# Substitutions in a minibinder against an HTH luxR-type protein

The target is an HTH luxR-type domain-containing protein from Sphingomonadales.

Target sequence: MHQNALNVEPHLTFREHQILELVAVGCSAKQIAIEINIAPRTVERHIENVRLKLNARNRAHLITQAMHLGLLVIETPSPDEPTLFELK

Starting binder sequence: HSLEDALGMDIDDLEFVDQMVVESKRGRYVRFTIYQSSSGGFLVVVRVVRVPRSRVISEREFRRRLRRIMRRMSPEQRRRLLEIVDRYLQ

Modelled complex:
Amino acid sequence: MHQNALNVEPHLTFREHQILELVAVGCSAKQIAIEINIAPRTVERHIENVRLKLNARNRAHLITQAMHLGLLVIETPSPDEPTLFELK
Amino acid sequence: HSLEDALGMDIDDLEFVDQMVVESKRGRYVRFTIYQSSSGGFLVVVRVVRVPRSRVISEREFRRRLRRIMRRMSPEQRRRLLEIVDRYLQ
């Protein structure tokens, strides 16, 4: 992962990061909306917010920027479900 | 299926901190994704993944990032994080 000094750390919310990952695997806003149970317009707003936060010109550039910043890991599809731990 | 329901916390309060893929002693690649809440809690998401070796960071780099993350944590949060890491990197 590379983070340079000029772009120390973009502050993505959980939802923004979740949506970014789904965009990276090719999901449309409608598909994402169904997957995470929110309105498609809300998905589009989150995508635009991420684009602005990463200084991306378009969606392709967004993905490239996210890879360089260590925000994305492109995985082979897997049936394994994540395990979640809350540290209070 | 909603993560909001499963967690019982407001995910809008969570911000991305880091993600790391590291190799366990058994040779599996384990992805840790860490978010921090505005109230001071953390969410740690763990999954066994299939990625190219070039995406896997070294143990030294993993330890460096983990120490940086733990500076934000209470002693109890650090203890629990280390237990999770130990469980998955065996």
């Amino acid at each position: 992962m590379h983070q340079n000094a000029l772009n120390v750390e973009p502050h993505l919310t959980f939802r923004e990061h979740q949506i970014l990952e789904l965009v990276a695997v090719g999901c449309s806003a409608k598909q994402i909306a169904i997957e995470i149970n929110i309105a498609p317009r809300t998905v589009e707003r989150h995508i635009e917010n991420v684009r602005l936060k990463l200084n991306a010109r378009n969606r392709a550039h967004l993905i490239t920027q996210a890879m360089h910043l260590g925000l994305l890991v492109i995985e082979t599809p897997s049936p394994d479900e994540p395990t979640l731990f809350e540290l209070k | 299926h909603s993560l909001e329901d499963a967690l019982g916390m407001d995910i809008d309060d969570l911000e991305f901190v880091d993600q790391m893929v590291v190799e366990s002693k058994r040779g599996r690649y384990v992805r840790f994704t860490i978010y921090q809440s505005s109230s001071g809690g953390f969410l740690v998401v763990v999954r066994v993944v299939r990625v190219p070796r070039s995406r896997v960071i070294s143990e030294r780099e993993f330890r460096r990032r983990l120490r940086r993350i733990m500076r934000r944590m209470s002693p109890e949060q650090r203890r629990r994080l280390l237990e999770i890491v130990d469980r998955y990197l065996q």

Every structure and outcome here is a computed prediction, and none is measured.

## Variant 1

Would F16H+F42Y be predicted to disrupt binding to the target?

Result: Yes, predicted binding is weaker, so the starting sequence remains the working design. There, binder Phe16 lies against target Leu12, His17 and Leu71, and binder Phe42 against target Leu87. More polar rings may suit these largely hydrophobic sites less well, but the variant cannot be placed reliably, and neither substitution can be blamed alone.

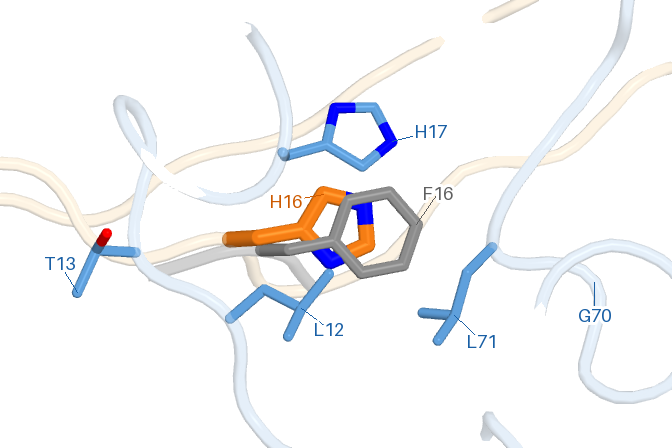
F16H near target Leu12, His17 and Leu71, with the old side chain gray, the new one orange and target residues blue. Here and below, any dashes link polar atoms that lie close in one sampled model; some don't hold up in repeat predictions, and the text doesn't count them.

## Variant 2

If the binder carried V49Q+I84W, would its predicted binding get stronger?

Result: No, it is expected to stay about the same, and the pair is dropped. Binder Gln49 hydrogen-bonds to target Glu75, where valine only packed, while binder Trp84 covers target Phe85 as isoleucine did. Binder Arg47 loses its salt bridge to the same glutamate, perhaps cancelling any gain.

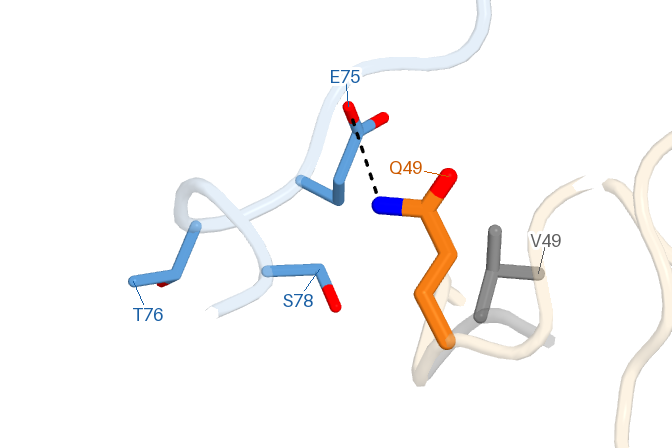
V49Q beside target Glu75, Thr76 and Ser78.

## Variant 3

Is the L3V+L14A+Q19R variant predicted to bind more tightly than the working design?

Result: No, computed binding is weaker, and the variant is discarded. Shortening binder Leu3 and Leu14 removes their packing against target Phe14, although Ala14 keeps its backbone hydrogen bond. Binder Arg19 also lacks glutamine's bonds to the backbone of target Gly70 and Leu71. Any of these losses could contribute.

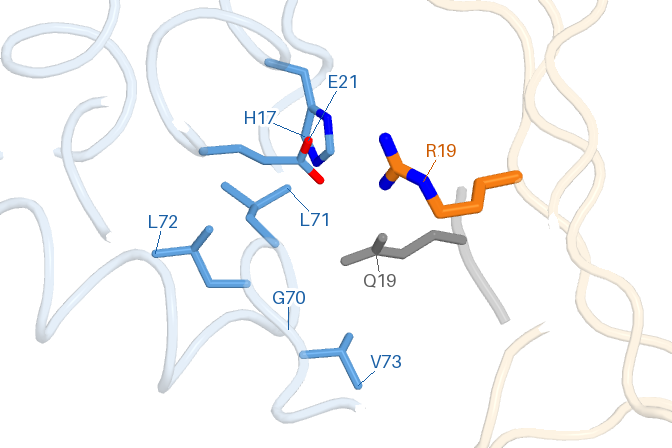
Q19R near target His17, Gly70, Leu71 and Val73.

## Variant 4

Does Q19R+Q77M raise, lower or preserve predicted binding?

Result: It lowers predicted binding sharply, and neither substitution is kept. In the working design, binder Gln19 hydrogen-bonds to the target backbone at Gly70 and Leu71, and binder Gln77 does so at target Leu87. Methionine cannot replace that bond, and arginine may fit poorly, but the variant yields no dependable structure in which to check.

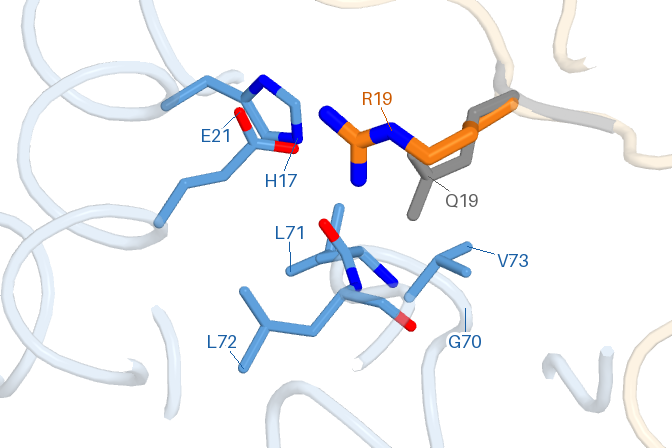
Q19R overlaid on the earlier design's pose, near target Gly70, Leu71 and Val73.

## Variant 5

Would A6R be expected to disrupt binding?

Result: No, modelled binding looks undisturbed, and the working design stays as it is. Ala6, in the binder's opening loop, has no consistent partner, and arginine only grazes target Glu81 and Leu84. A new backbone hydrogen bond from binder Gly8 to target Glu86 comes with some lost packing elsewhere.

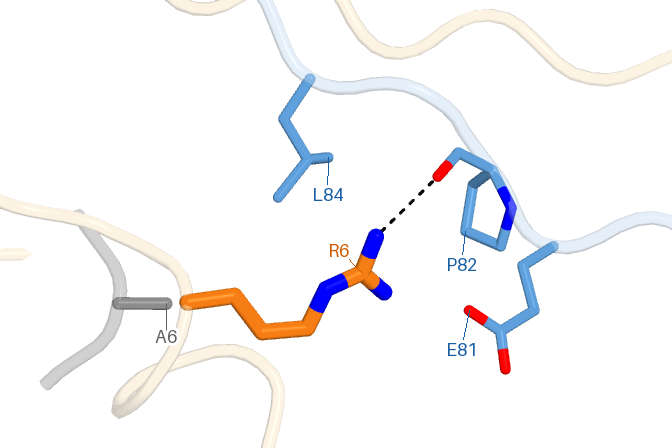
A6R near target Glu81, Pro82 and Leu84.

## Variant 6

If the binder carried R65W, would its computed binding get stronger?

Result: Yes, it is predicted to strengthen, and R65W enters the working design. Position 65, in the binder's first helix, makes no lasting target contact with either side chain. Binder Met73 now meets target Leu87 while other packing is lost, so the contacts do not clearly explain the gain.

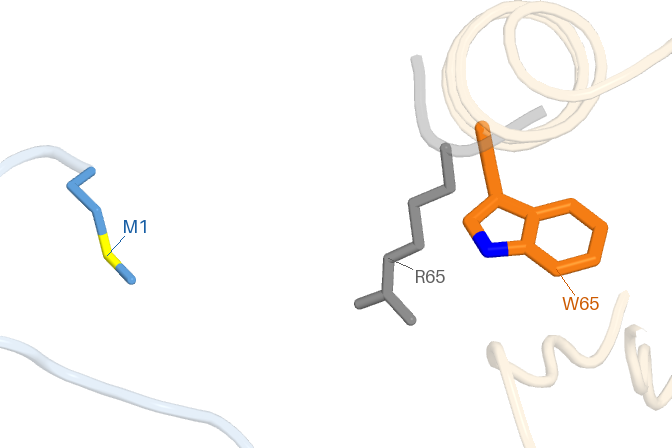
R65W shown with target Met1.

## Variant 7

Is the G8S+E15R+R55Q variant expected to bind more tightly than the working design?

Result: Yes, predicted binding is tighter, and all three substitutions are carried forward. Binder Ser8 hydrogen-bonds to target Glu86 and Lys88, where glycine had no steady partner. Binder Arg15 rests on target Thr13, replacing glutamate's contact with target His11. Binder Gln55 packs against target Val73 and bonds to the backbone of target Ile74, which arginine only brushed. The added hydrogen bonds plausibly help, though no substitution is isolated.

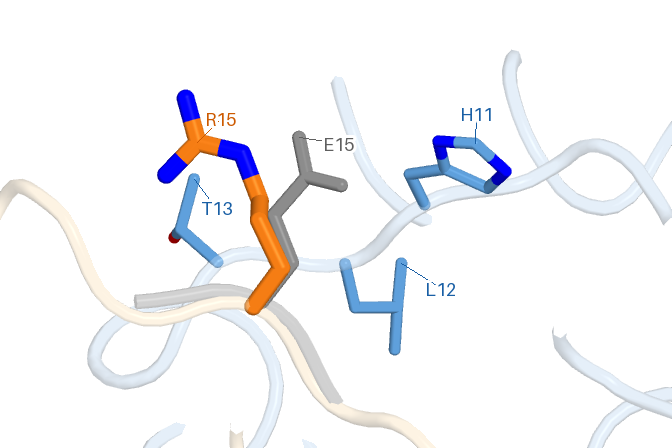
E15R beside target His11, Leu12 and Thr13.

## Variant 8

Does Q19R+R72E raise, lower or preserve modelled binding?

Result: It lowers modelled binding, so the pair is set aside. Binder Arg19 bonds to the backbone of target Leu72 instead of Gly70 and Leu71, while binder Glu72 settles against target Leu6. Every variant containing Q19R so far fares worse, suggesting that arginine suits this site poorly, although it never appears alone.

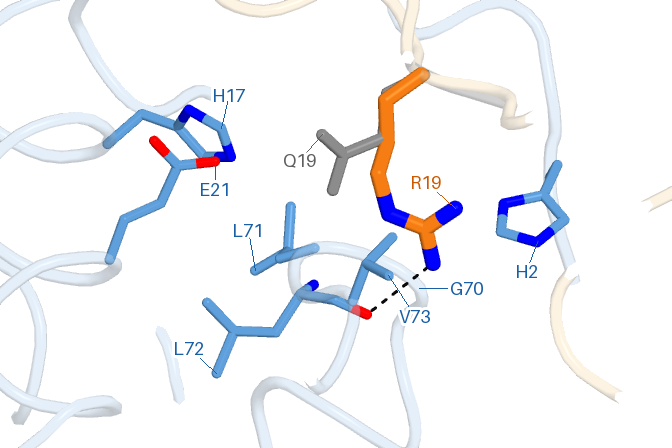
Q19R near target Gly70, Leu71, Leu72 and Val73.

## Variant 9

Would F16H alone be predicted to disrupt binding?

Result: Yes, computed binding weakens, and binder Phe16 stays. Histidine keeps the backbone bond to target Leu12 and the packing against target His17 and Leu71, even adding a hydrogen bond to His17. That bond probably fails to repay the cost of burying a more polar ring.

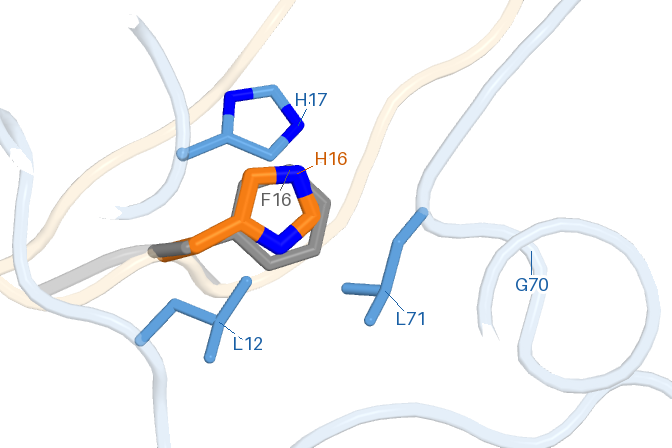
F16H among target Leu12, His17, Gly70 and Leu71.

## Variant 10

If the binder carried R47W, would its predicted binding get stronger?

Result: No, it is expected to weaken instead, so Arg47 remains on the binder's third strand. Both side chains lie against target Pro82, but only arginine forms a salt bridge with target Glu75. Positive charge seems more useful than aromatic bulk beside this acidic stretch.

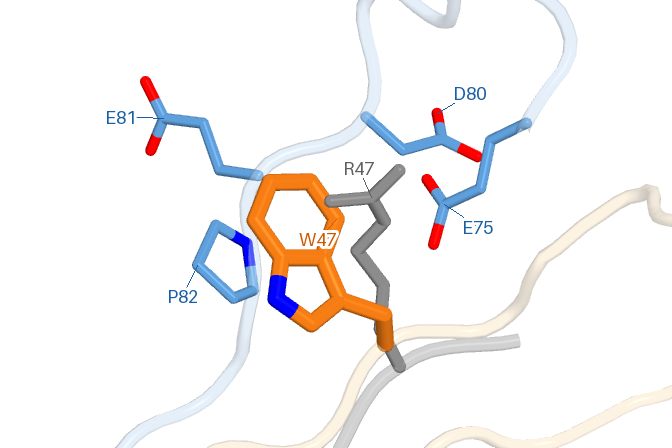
R47W near target Glu75, Asp80, Glu81 and Pro82.

## Variant 11

Is the F16Y+Y35V+L81I variant predicted to bind more tightly than the working design?

Result: No, predicted binding is far weaker, and nothing is carried forward. Binder Tyr16 loses phenylalanine's hold on target Leu12, His17 and Leu71. Binder Val35 loses tyrosine's packing against target Phe14 and His17, along with its hydrogen bond. Binder position 81 merely skims target Leu87 either way, so disruption of the aromatic pair is the likelier cause.

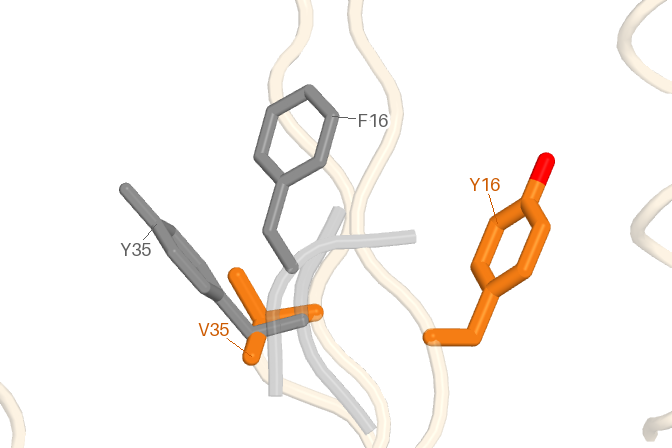
F16Y+Y35V, with the earlier binder overlaid on the new pose and no target residues drawn.

## Variant 12

Does A6R+G41S raise, lower or preserve computed binding?

Result: It raises computed binding, and both substitutions join the working design. Binder Arg6 now hydrogen-bonds to the backbone of target Pro82 and lies along target Leu84, while binder Ser41 only grazes target Leu87 and Lys88. A6R alone makes little difference in variant 5, so the gain may depend on Ser41 or on substitutions adopted since, such as nearby Ser8.

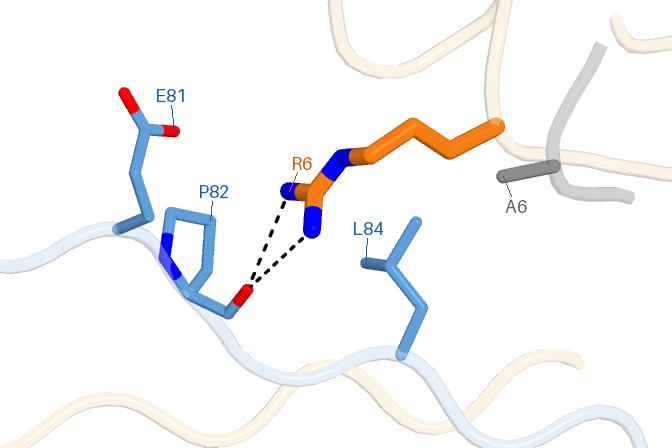
A6R beside target Glu81, Pro82 and Leu84.

## Variant 13

Would V17L+Q19L be expected to disrupt binding?

Result: No, the pair enhances predicted binding and is kept. On the binder's first strand, Leu17 reaches target Leu6, and Leu19 trades glutamine's hydrogen bonds for packing against target Leu71. Between them, binder Asp18 gains a hydrogen bond to target His2. Nonpolar contact with the target's leucines appears to help outweigh the lost bonds.

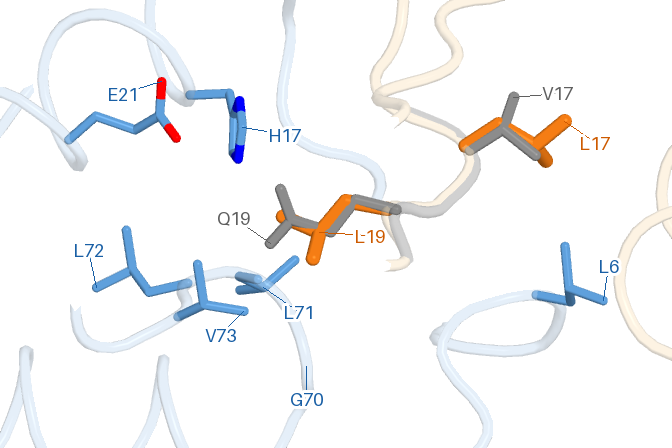
V17L+Q19L near target Leu6, His17, Leu71 and Val73.

## Variant 14

If the binder carried I11V, would its modelled binding get stronger?

Result: No, it is predicted to stay about the same, and binder Ile11 is retained. Valine still leans on target Phe14, suggesting that a slightly smaller hydrophobic side chain suffices at this loop position.

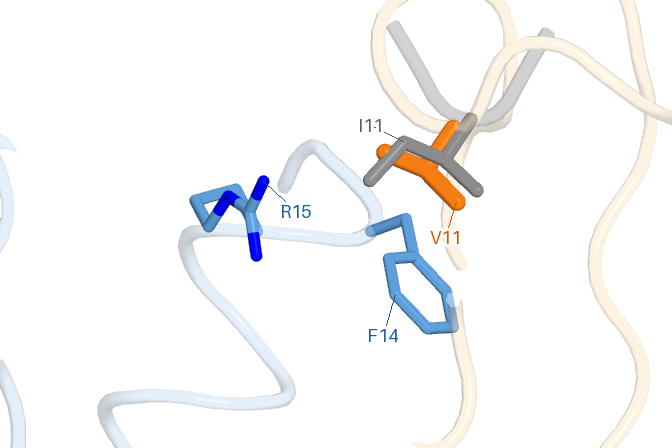
I11V beside target Phe14 and Arg15.

## Variant 15

Is the L17V+Q55M variant expected to bind more tightly than the working design?

Result: No, predicted binding is essentially unchanged, and the pair is not adopted. Binder Val17 still touches target Leu6. Binder Met55 keeps the packing against target Val73 and Ile74 without glutamine's hydrogen bond. Neither that bond nor the larger Leu17 seems essential, unless the substitutions offset each other.

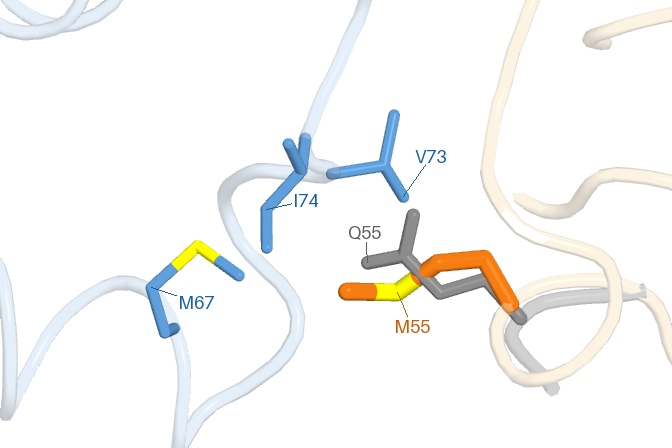
Q55M near target Met67, Val73 and Ile74.

## Variant 16

Does I11R+L19M+R50I raise, lower or preserve predicted binding?

Result: It lowers predicted binding, leaving the working design unchanged. Binder Arg11 still meets target Phe14 but brings positive charge close to target Arg15. Binder Met19 contacts target Leu71 and Leu72, and binder Ile50 keeps the backbone bond to target Thr76. Charge repulsion is a plausible cause, though it is not tested separately.

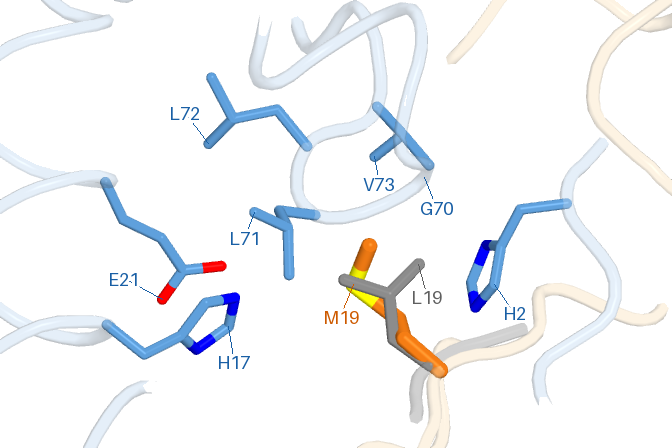
L19M near target His17, Leu71, Leu72 and Val73.

## What the target wants from a binder

The best design overall is variant 13, which carries A6R+G8S+E15R+V17L+Q19L+G41S+R55Q+R65W and is predicted to bind far better than the start.

Final binder sequence: HSLEDRLSMDIDDLRFLDLMVVESKRGRYVRFTIYQSSSGSFLVVVRVVRVPRSQVISEREFRRWLRRIMRRMSPEQRRRLLEIVDRYLQ

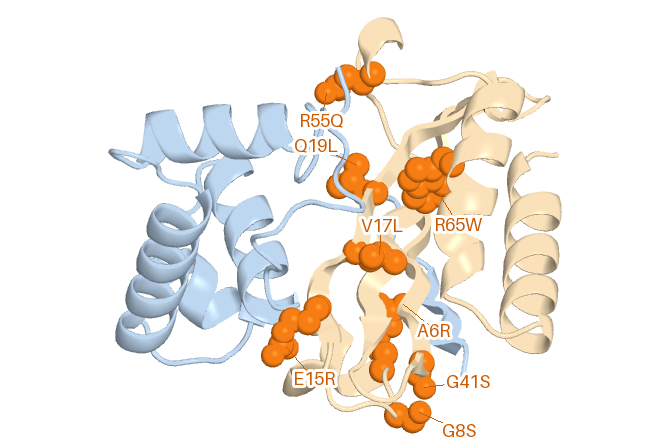
The final complex, with the target pale blue, the binder pale orange and side chains that differ from the start as orange spheres.

Around target Phe14, His17 and Leu71, the predictions favor a hydrophobic binder surface: aromatic Phe16 and Tyr35, leucines at 3, 14 and 19, and isoleucine or valine at 11. Leucine or valine at binder position 17 covers target Leu6. Charges are best paired, with binder Arg31 and Arg47 facing target Glu75, and binder Glu4 facing target Arg15.

The target's tail, from Thr83 to Leu87, pairs backbone to backbone with binder Phe42, Val44 and Val46, while binder Ile84 and Tyr88 cover target Phe85. Along this tail, the favored designs offer hydrogen-bonding side chains at binder positions 6, 8 and 77. Binder Trp65 is also favored, for reasons the contacts leave open.

The predictions disfavor histidine at binder position 16 and tryptophan at 47. Less certainly, because the evidence comes from combined substitutions, they also disfavor arginine at binder positions 11 or 19 and shortening binder Leu3, Leu14 or Tyr35.